The target is a RelE/StbE family addiction module toxin from Parabacteroides: MQVVWLDEAKVLFKEAISFGFLAFGEKAVIRFVDEVQRTNERLSVFPRLGKIEPALRGLKREYRSLVVHKNYKVIYYIDDDMVFIASFWSTRCNPNSLRSGIKKIR

The starting binder is a nanobody (VHH): EVQLVESGGGLVQPGGSLTLSCAASGFTFSDNTMAWYRQAPGKKRELVAGITLRGRTKYMDSVKGRFTISRDNAKNSVYLQMNSLRAEDTAVYYCAATLLSETEGVTFYSYWGQGTLVTVSS

The two are predicted to dock like this:
Amino acid sequence: MQVVWLDEAKVLFKEAISFGFLAFGEKAVIRFVDEVQRTNERLSVFPRLGKIEPALRGLKREYRSLVVHKNYKVIYYIDDDMVFIASFWSTRCNPNSLRSGIKKIR
Amino acid sequence: EVQLVESGGGLVQPGGSLTLSCAASGFTFSDNTMAWYRQAPGKKRELVAGITLRGRTKYMDSVKGRFTISRDNAKNSVYLQMNSLRAEDTAVYYCAATLLSETEGVTFYSYWGQGTLVTVSS
């Protein structure tokens, strides 16, 4: 199953990379990116691996989440035999901000 | 072509202040990490302060509370406000941009300005 990243998810991932570089250096960021790439591969094979995201219930789509790193998760949905990554989310941020950002998609 | 042009360096007394500026061109400024590095004679270049594309900041311990990094995406500029300067802050200060390429995995490219000299002397 193909995995596609939506624009907001790409921006949030780039921000996480940017901070990781400043805080922990290049080697740590390379490992972090490898973990995200492995997550994409797992979702391509096991698209329902992530649980239904409680903060996003009642929305148009069934959003799932999967922890990628101790402080980050991907937020995604399945449509038309594809996985769409809708957000790359810090687990320390307010869930209401996540819901508001997701509602702007479409 | 990526260009980073620093200004604002000079001679200042201990306890004084300076503002460094860096004008950037040749890349999408708002999408990239910007930073200030410094290098004193006989020492390795070290990160002084960095700012992410969304404005999150990181400082080396010895400058926390004294230095403030900021960016103005409309002017493609990054600034370093340096207060309570000490002799140990004497160095050439470099503006840096770290660009991410996704062509063959993830690769970082660092670009540097020519540097601006800050001298803190009584």

Every structure and outcome here comes from a model's prediction, with nothing measured experimentally. Residues are numbered sequentially along each chain, without an antibody numbering scheme.

The site is a helical surface on the toxin. The nanobody's CDR2 covers target K14, E15, S18, F19 and L22, with hydrogen bonds converging on E15, while T33 of CDR1 bonds to target S18. CDR3 lies against a mostly hydrophobic patch made of target I17, F21, E26, V29 and V33. Each step mutates the running best, initially the starting nanobody.

When you put T52L and R54K into the binder, predicted affinity falls. T52 hydrogen-bonds to target E15 and nestles against S18 and F19, while R54 bonds to the same glutamate through its backbone. The mutant cannot be placed reliably, so its contacts are unknown, but leucine has no hydroxyl to take over the threonine's bond.

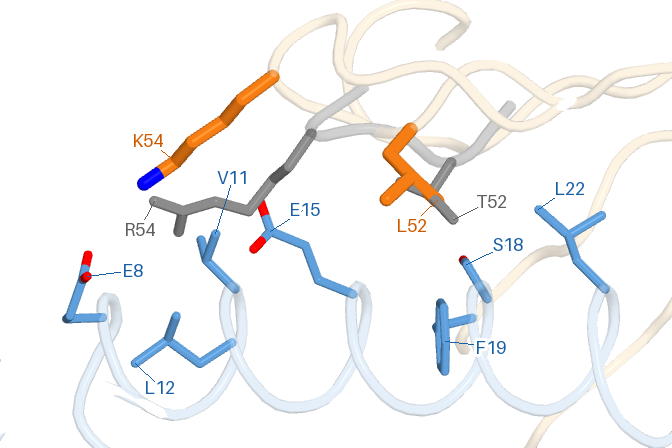
T52L and R54K near target E15, S18 and F19, with old side chains gray, new ones orange and target residues blue. Throughout, dashed lines are the polar contacts of just the one model drawn; a bond that most other predictions lack is treated as absent in the text.

In silico, G50I with R56Y should lower affinity. Binder G50 only grazes target L22, and R56 rests on target F19. No dependable arrangement emerges for the mutant. Crowding where glycine left room is plausible, as is the loss of a good arginine-aromatic contact.

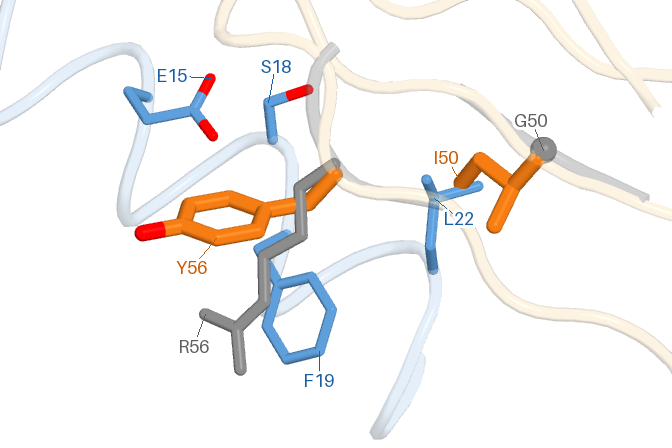
G50I and R56Y, laid onto the earlier design's pose, near target F19 and L22.

Honestly, the T52Q and F108W mutant looks like a big step backward in the prediction. F108, in CDR3, fits among target I17, F21, E26 and V29, and T52 sits against target E15. Both replacements are larger and may overfill those spaces, though the modelled complex is too uncertain to show it.

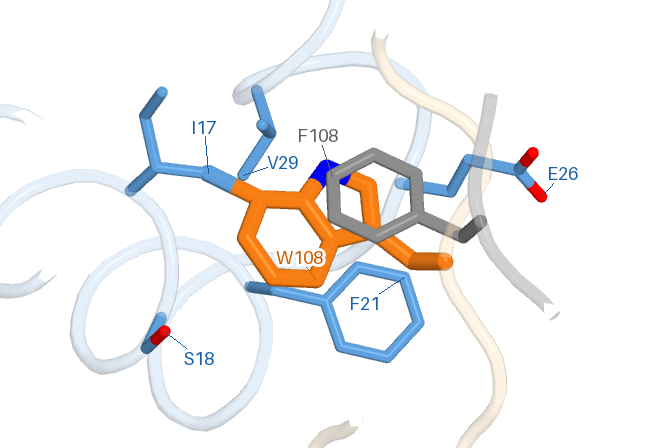
F108W among target I17, F21, E26 and V29.

Put R54E and R56K into the binder, and computed affinity falls sharply, with no trustworthy docking. A glutamate at 54 would bring negative charge close to target E15, and lysine at 56 lacks the flat guanidinium that can lie against target F19. Either could be costly.

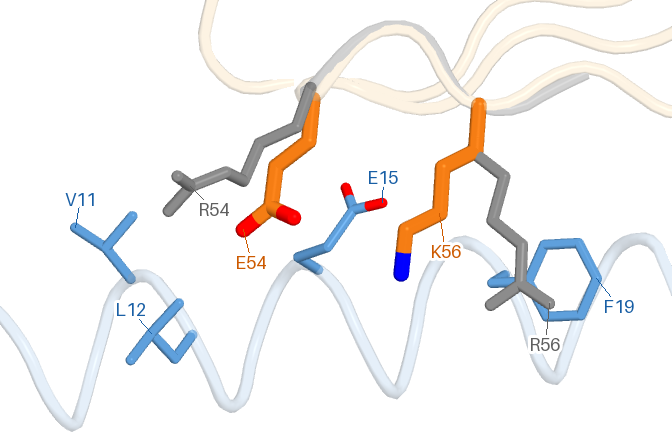
R54E and R56K, laid onto the earlier design's pose, near target E15 and F19.

By calculation, G50M with L53Y should weaken binding a great deal. Binder L53 lies along target K14 and E15, and G50 is just within reach of target L22. Where the new side chains go is unresolved, but I suspect CDR2 has trouble accommodating the added bulk.

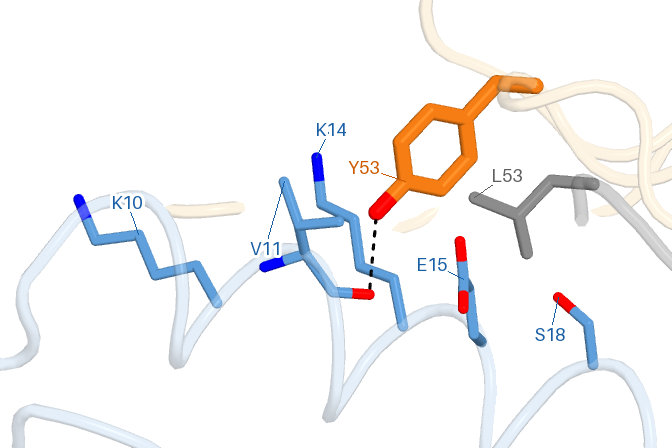
L53Y beside target V11, K14 and E15.

The T52N and L53M mutant looks far worse in the model. Both mutations keep the general character of residues that touch target E15, one polar and one greasy, yet the nanobody finds no convincing position. That suggests shape matters here as well as polarity.

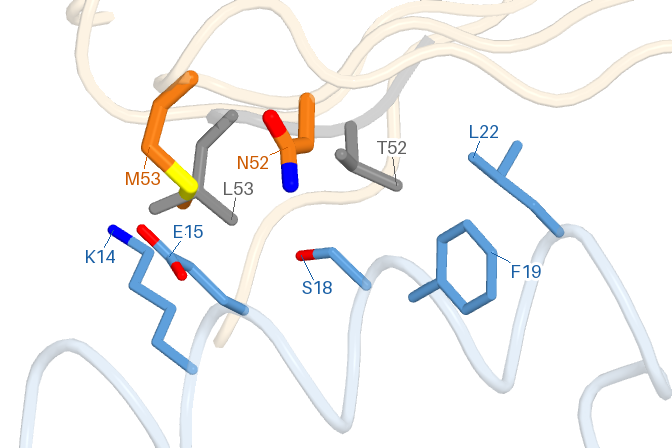
T52N and L53M near target K14, E15, S18 and F19.

When you introduce R54L and K58H, predicted affinity rises, and this becomes the running best. L54 keeps the backbone hydrogen bond and packing with target E15 and now also reaches target V11. Where K58 simply leaned on target L22, H58 bonds to its backbone and touches A23 too. Extra nonpolar contact at both ends of CDR2 is a reasonable explanation, but the two contributions cannot be separated.

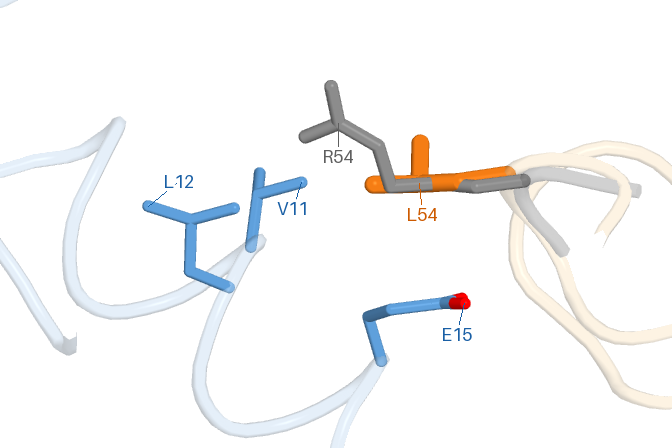
R54L beside target V11, L12 and E15.

In silico, adding T33S and R56I should lower affinity. Binder T33 bonds to target S18 and presses on L22, whereas serine hardly reaches either, and framework L47 also loses target L22. I56 still touches target F19. Threonine's methyl may both supply packing and orient the hydroxyl, although the lost arginine could matter too.

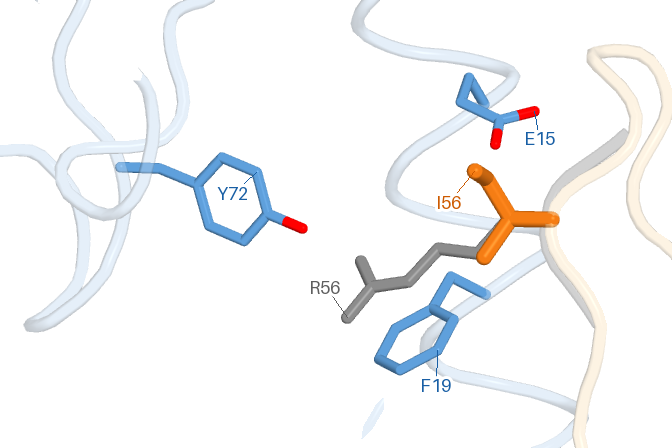
R56I near target E15, F19 and Y72.

Frankly, the L54H and R56Y mutant looks like a large predicted loss. It swaps the leucine on target V11 and the arginine on target F19 for rigid rings. With no reliable geometry to inspect, I can only guess that histidine suits the valine less well, or that tyrosine fits poorly.

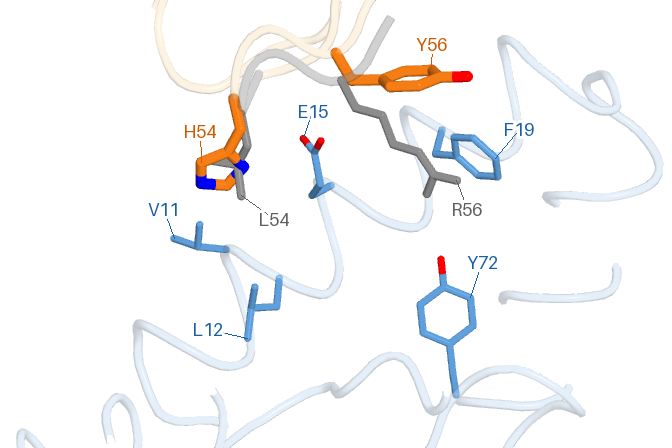
L54H and R56Y near target V11, E15 and F19.

With E102T and F108L in the binder, modelled affinity rises, and both are carried forward. Position 102 has no persistent target contact before or after. L108 retains target F21, E26 and V29 but gives up the phenylalanine's contact with I17. The contacts don't explain the gain; an easier fit at 108 or the removal of a negative charge from CDR3 might.

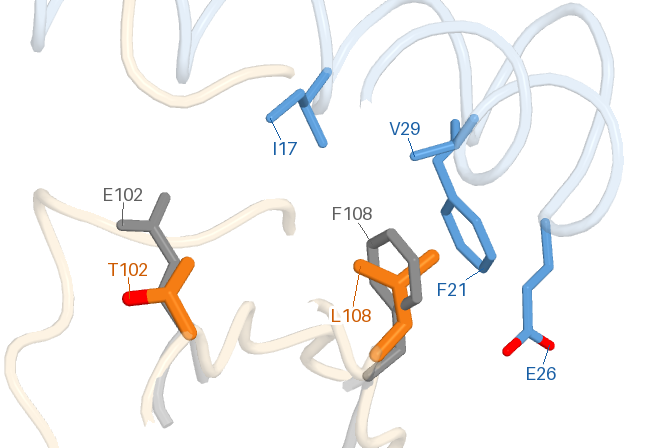
F108L and E102T, with target I17, F21, E26 and V29.

Computationally, T33Y with H58I should cut affinity severely. Y33 spreads over target S18, F21 and L22, and I58 over target F19, L22 and A23. Each touches more than its predecessor, but the hydrogen bonds to target S18 and the L22 backbone are gone. Broader packing apparently does not make up for well-placed polar groups.

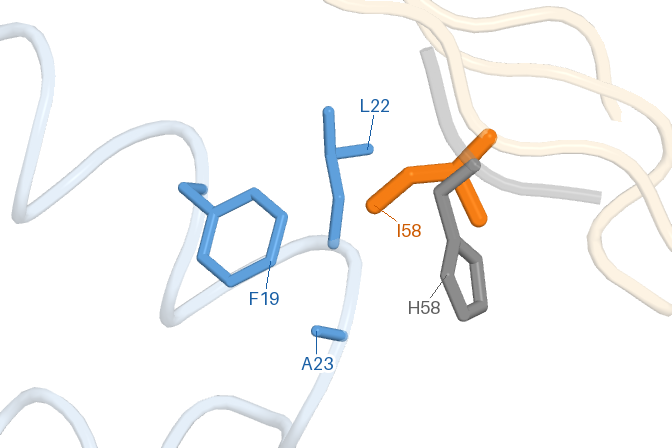
H58I beside target F19, L22 and A23.

The L53F and R56I mutant looks like a long step backward in the model. F53 keeps target K14 and E15 and adds V11, I56 stays on target F19, and binder L100 picks up target K14. Nothing in those contacts accounts for so large a drop.

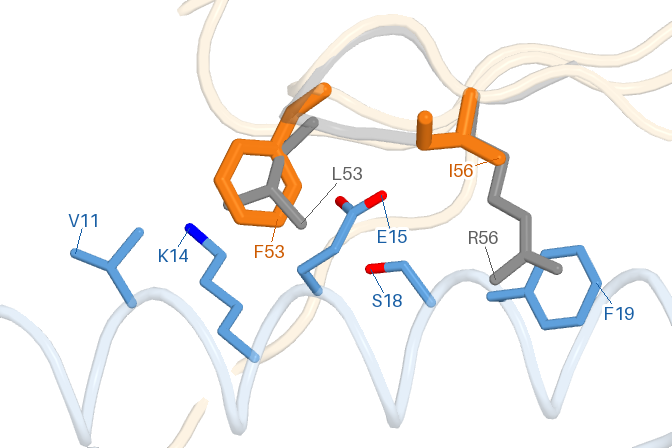
L53F and R56I near target V11, K14, E15 and F19.

When you combine R56I with L108F, expected affinity falls. The restored phenylalanine regains target I17, and I56 takes the arginine's place on target F19. Meanwhile binder L53 gains a backbone bond to target E15, and L54 loses target V11. Since R56I appears in other losing variants, this is no clean test of position 108.

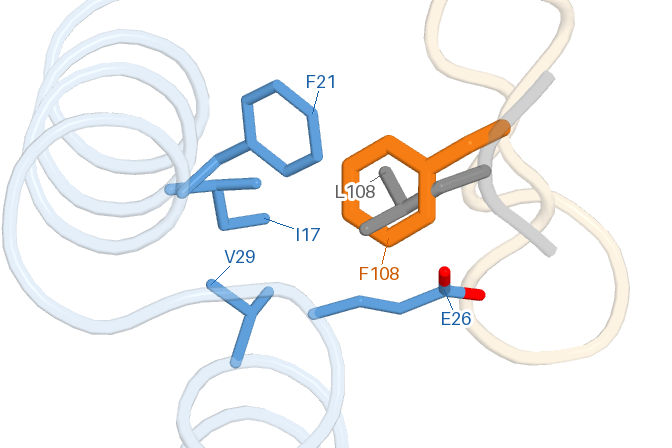
L108F among target I17, F21, E26 and V29.

In silico, L53Y with T98M should reduce affinity. Y53 adds hydrogen bonds to the target backbone at V11 and E15, and M98 touches target F21 as threonine did. However, binder L54 loses both its packing on target V11 and its bond to E15, and L108 lets go of target V29. The tyrosine may be making its contacts at its neighbor's expense.

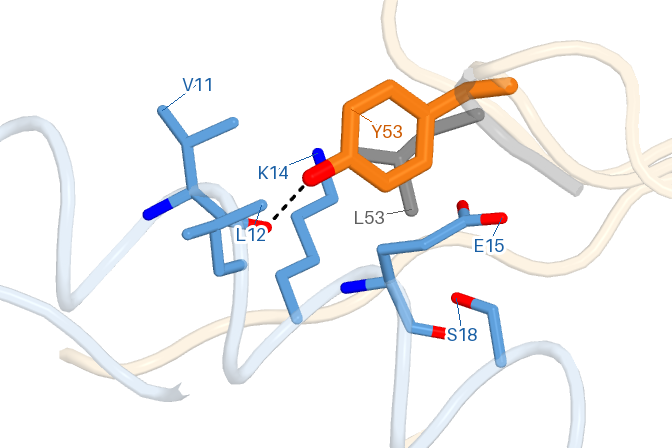
L53Y near target V11, K14, E15 and S18.

Honestly, the L100I and S101T mutant looks like an improvement in the prediction, and it becomes the running best. L100 by now only brushes target I17, whereas I100 settles against both I17 and F21. Position 101 makes no lasting contact either way. Elsewhere, binder T102 reaches target V33 and V106 reaches target I30, while L108 loses target V29 and L53 trades packing on target E15 for a backbone bond. The two β-branched residues may shape CDR3 to suit the hydrophobic patch, though neither is tested alone.

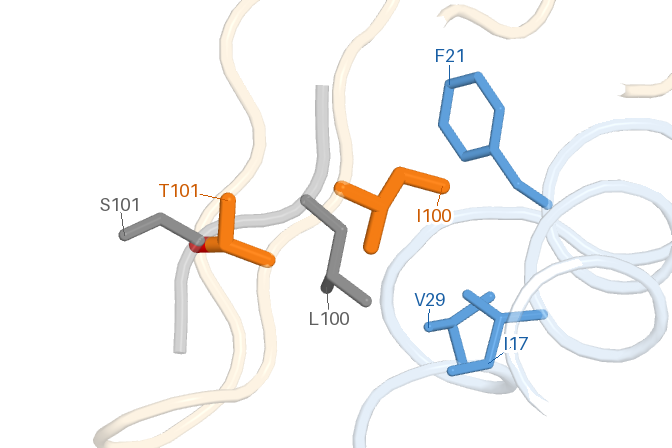
L100I and S101T, with target I17, F21 and V29.

Put M34W and L53W into that binder, and predicted affinity falls. M34 has no stable target contact, and W34 only skims target L22. W53 touches target V11 and K14 and bonds to E15, but leaves S18. Binder D31 gains a salt bridge to target K14, and I100 reaches target S18. Against that, T33 loses its bond to target S18, and L54 loses target V11 and its bond to E15. The large rings seem to displace interactions worth more than those they bring.

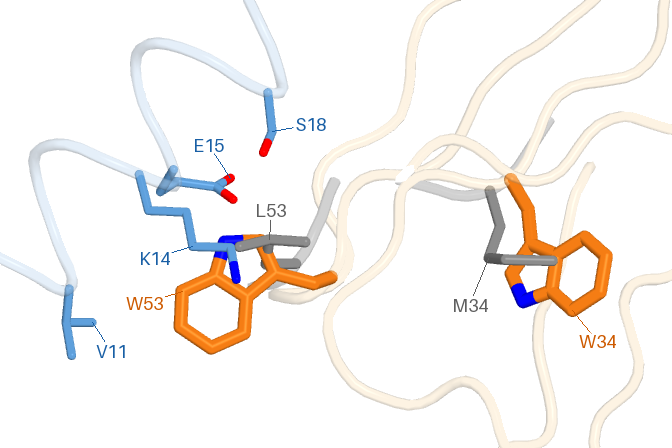
L53W and M34W, with target V11, K14, E15 and S18.

By calculation, R56F with T98I should lower affinity. F56 comes off target F19 and scarcely meets E15, so no aromatic pairing replaces the arginine's contact. I98 keeps target F21, but binder I100 shifts from target F21 to S18, T102 moves from target V33 to F13, and L53 exchanges its bond to target E15 for packing. Either the vacated F19 or the rearranged CDR3 could be responsible.

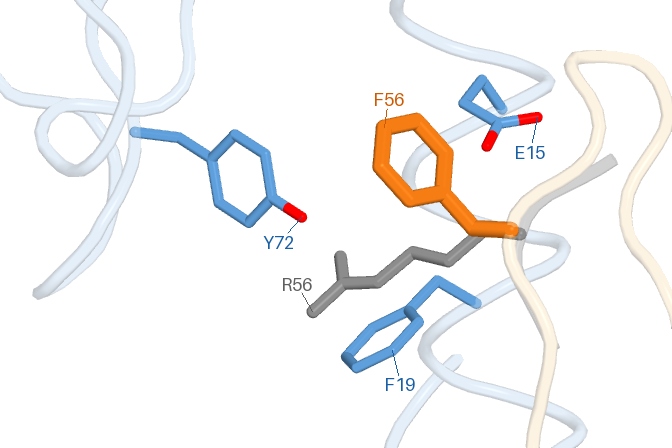
R56F near target E15, F19 and Y72.

The overall best carries R54L, K58H, L100I, S101T, E102T and F108L. It is predicted to bind far better than the start, and its interface is modelled with confidence.

Its sequence is: EVQLVESGGGLVQPGGSLTLSCAASGFTFSDNTMAWYRQAPGKKRELVAGITLLGRTHYMDSVKGRFTISRDNAKNSVYLQMNSLRAEDTAVYYCAATLITTTEGVTLYSYWGQGTLVTVSS

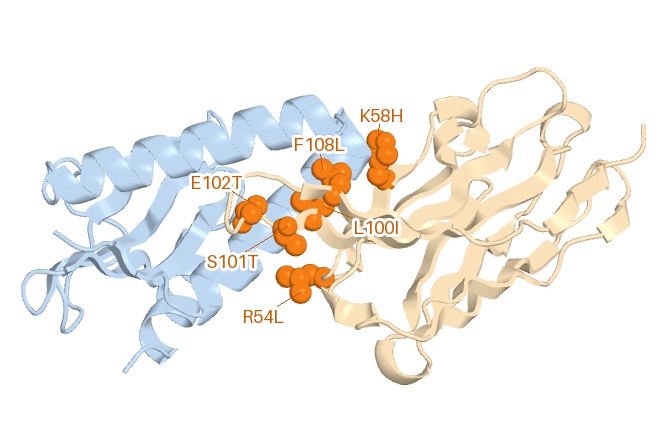
The whole final complex, with the target pale blue, the binder pale orange and the side chains that differ from the start as orange spheres.

What the predictions favor against this target is a few precise hydrogen bonds surrounded by medium-sized aliphatic side chains. Binder T33 and T52 supply compact hydroxyls for target S18 and E15. L53 and L54 offer their backbones to that glutamate while covering target K14 and V11. R56 lies on target F19, and H58 covers target L22 and A23, although its hydrogen bond is absent from the final model. In CDR3, T98, I100 and L108 surround target F21, while V106 covers target V29, I30 and V33, joined at V33 by T102.

The predictions disfavor variants that enlarge binder G50 or T52, put an aromatic ring at 53, or replace T33, R56 or T98. Because the mutations come in pairs, these are patterns rather than verdicts on single residues. They favor preserving the bonds to target E15 and S18 and refining the aliphatic fit around them, and they give little reason to add bulk just to touch more of the target.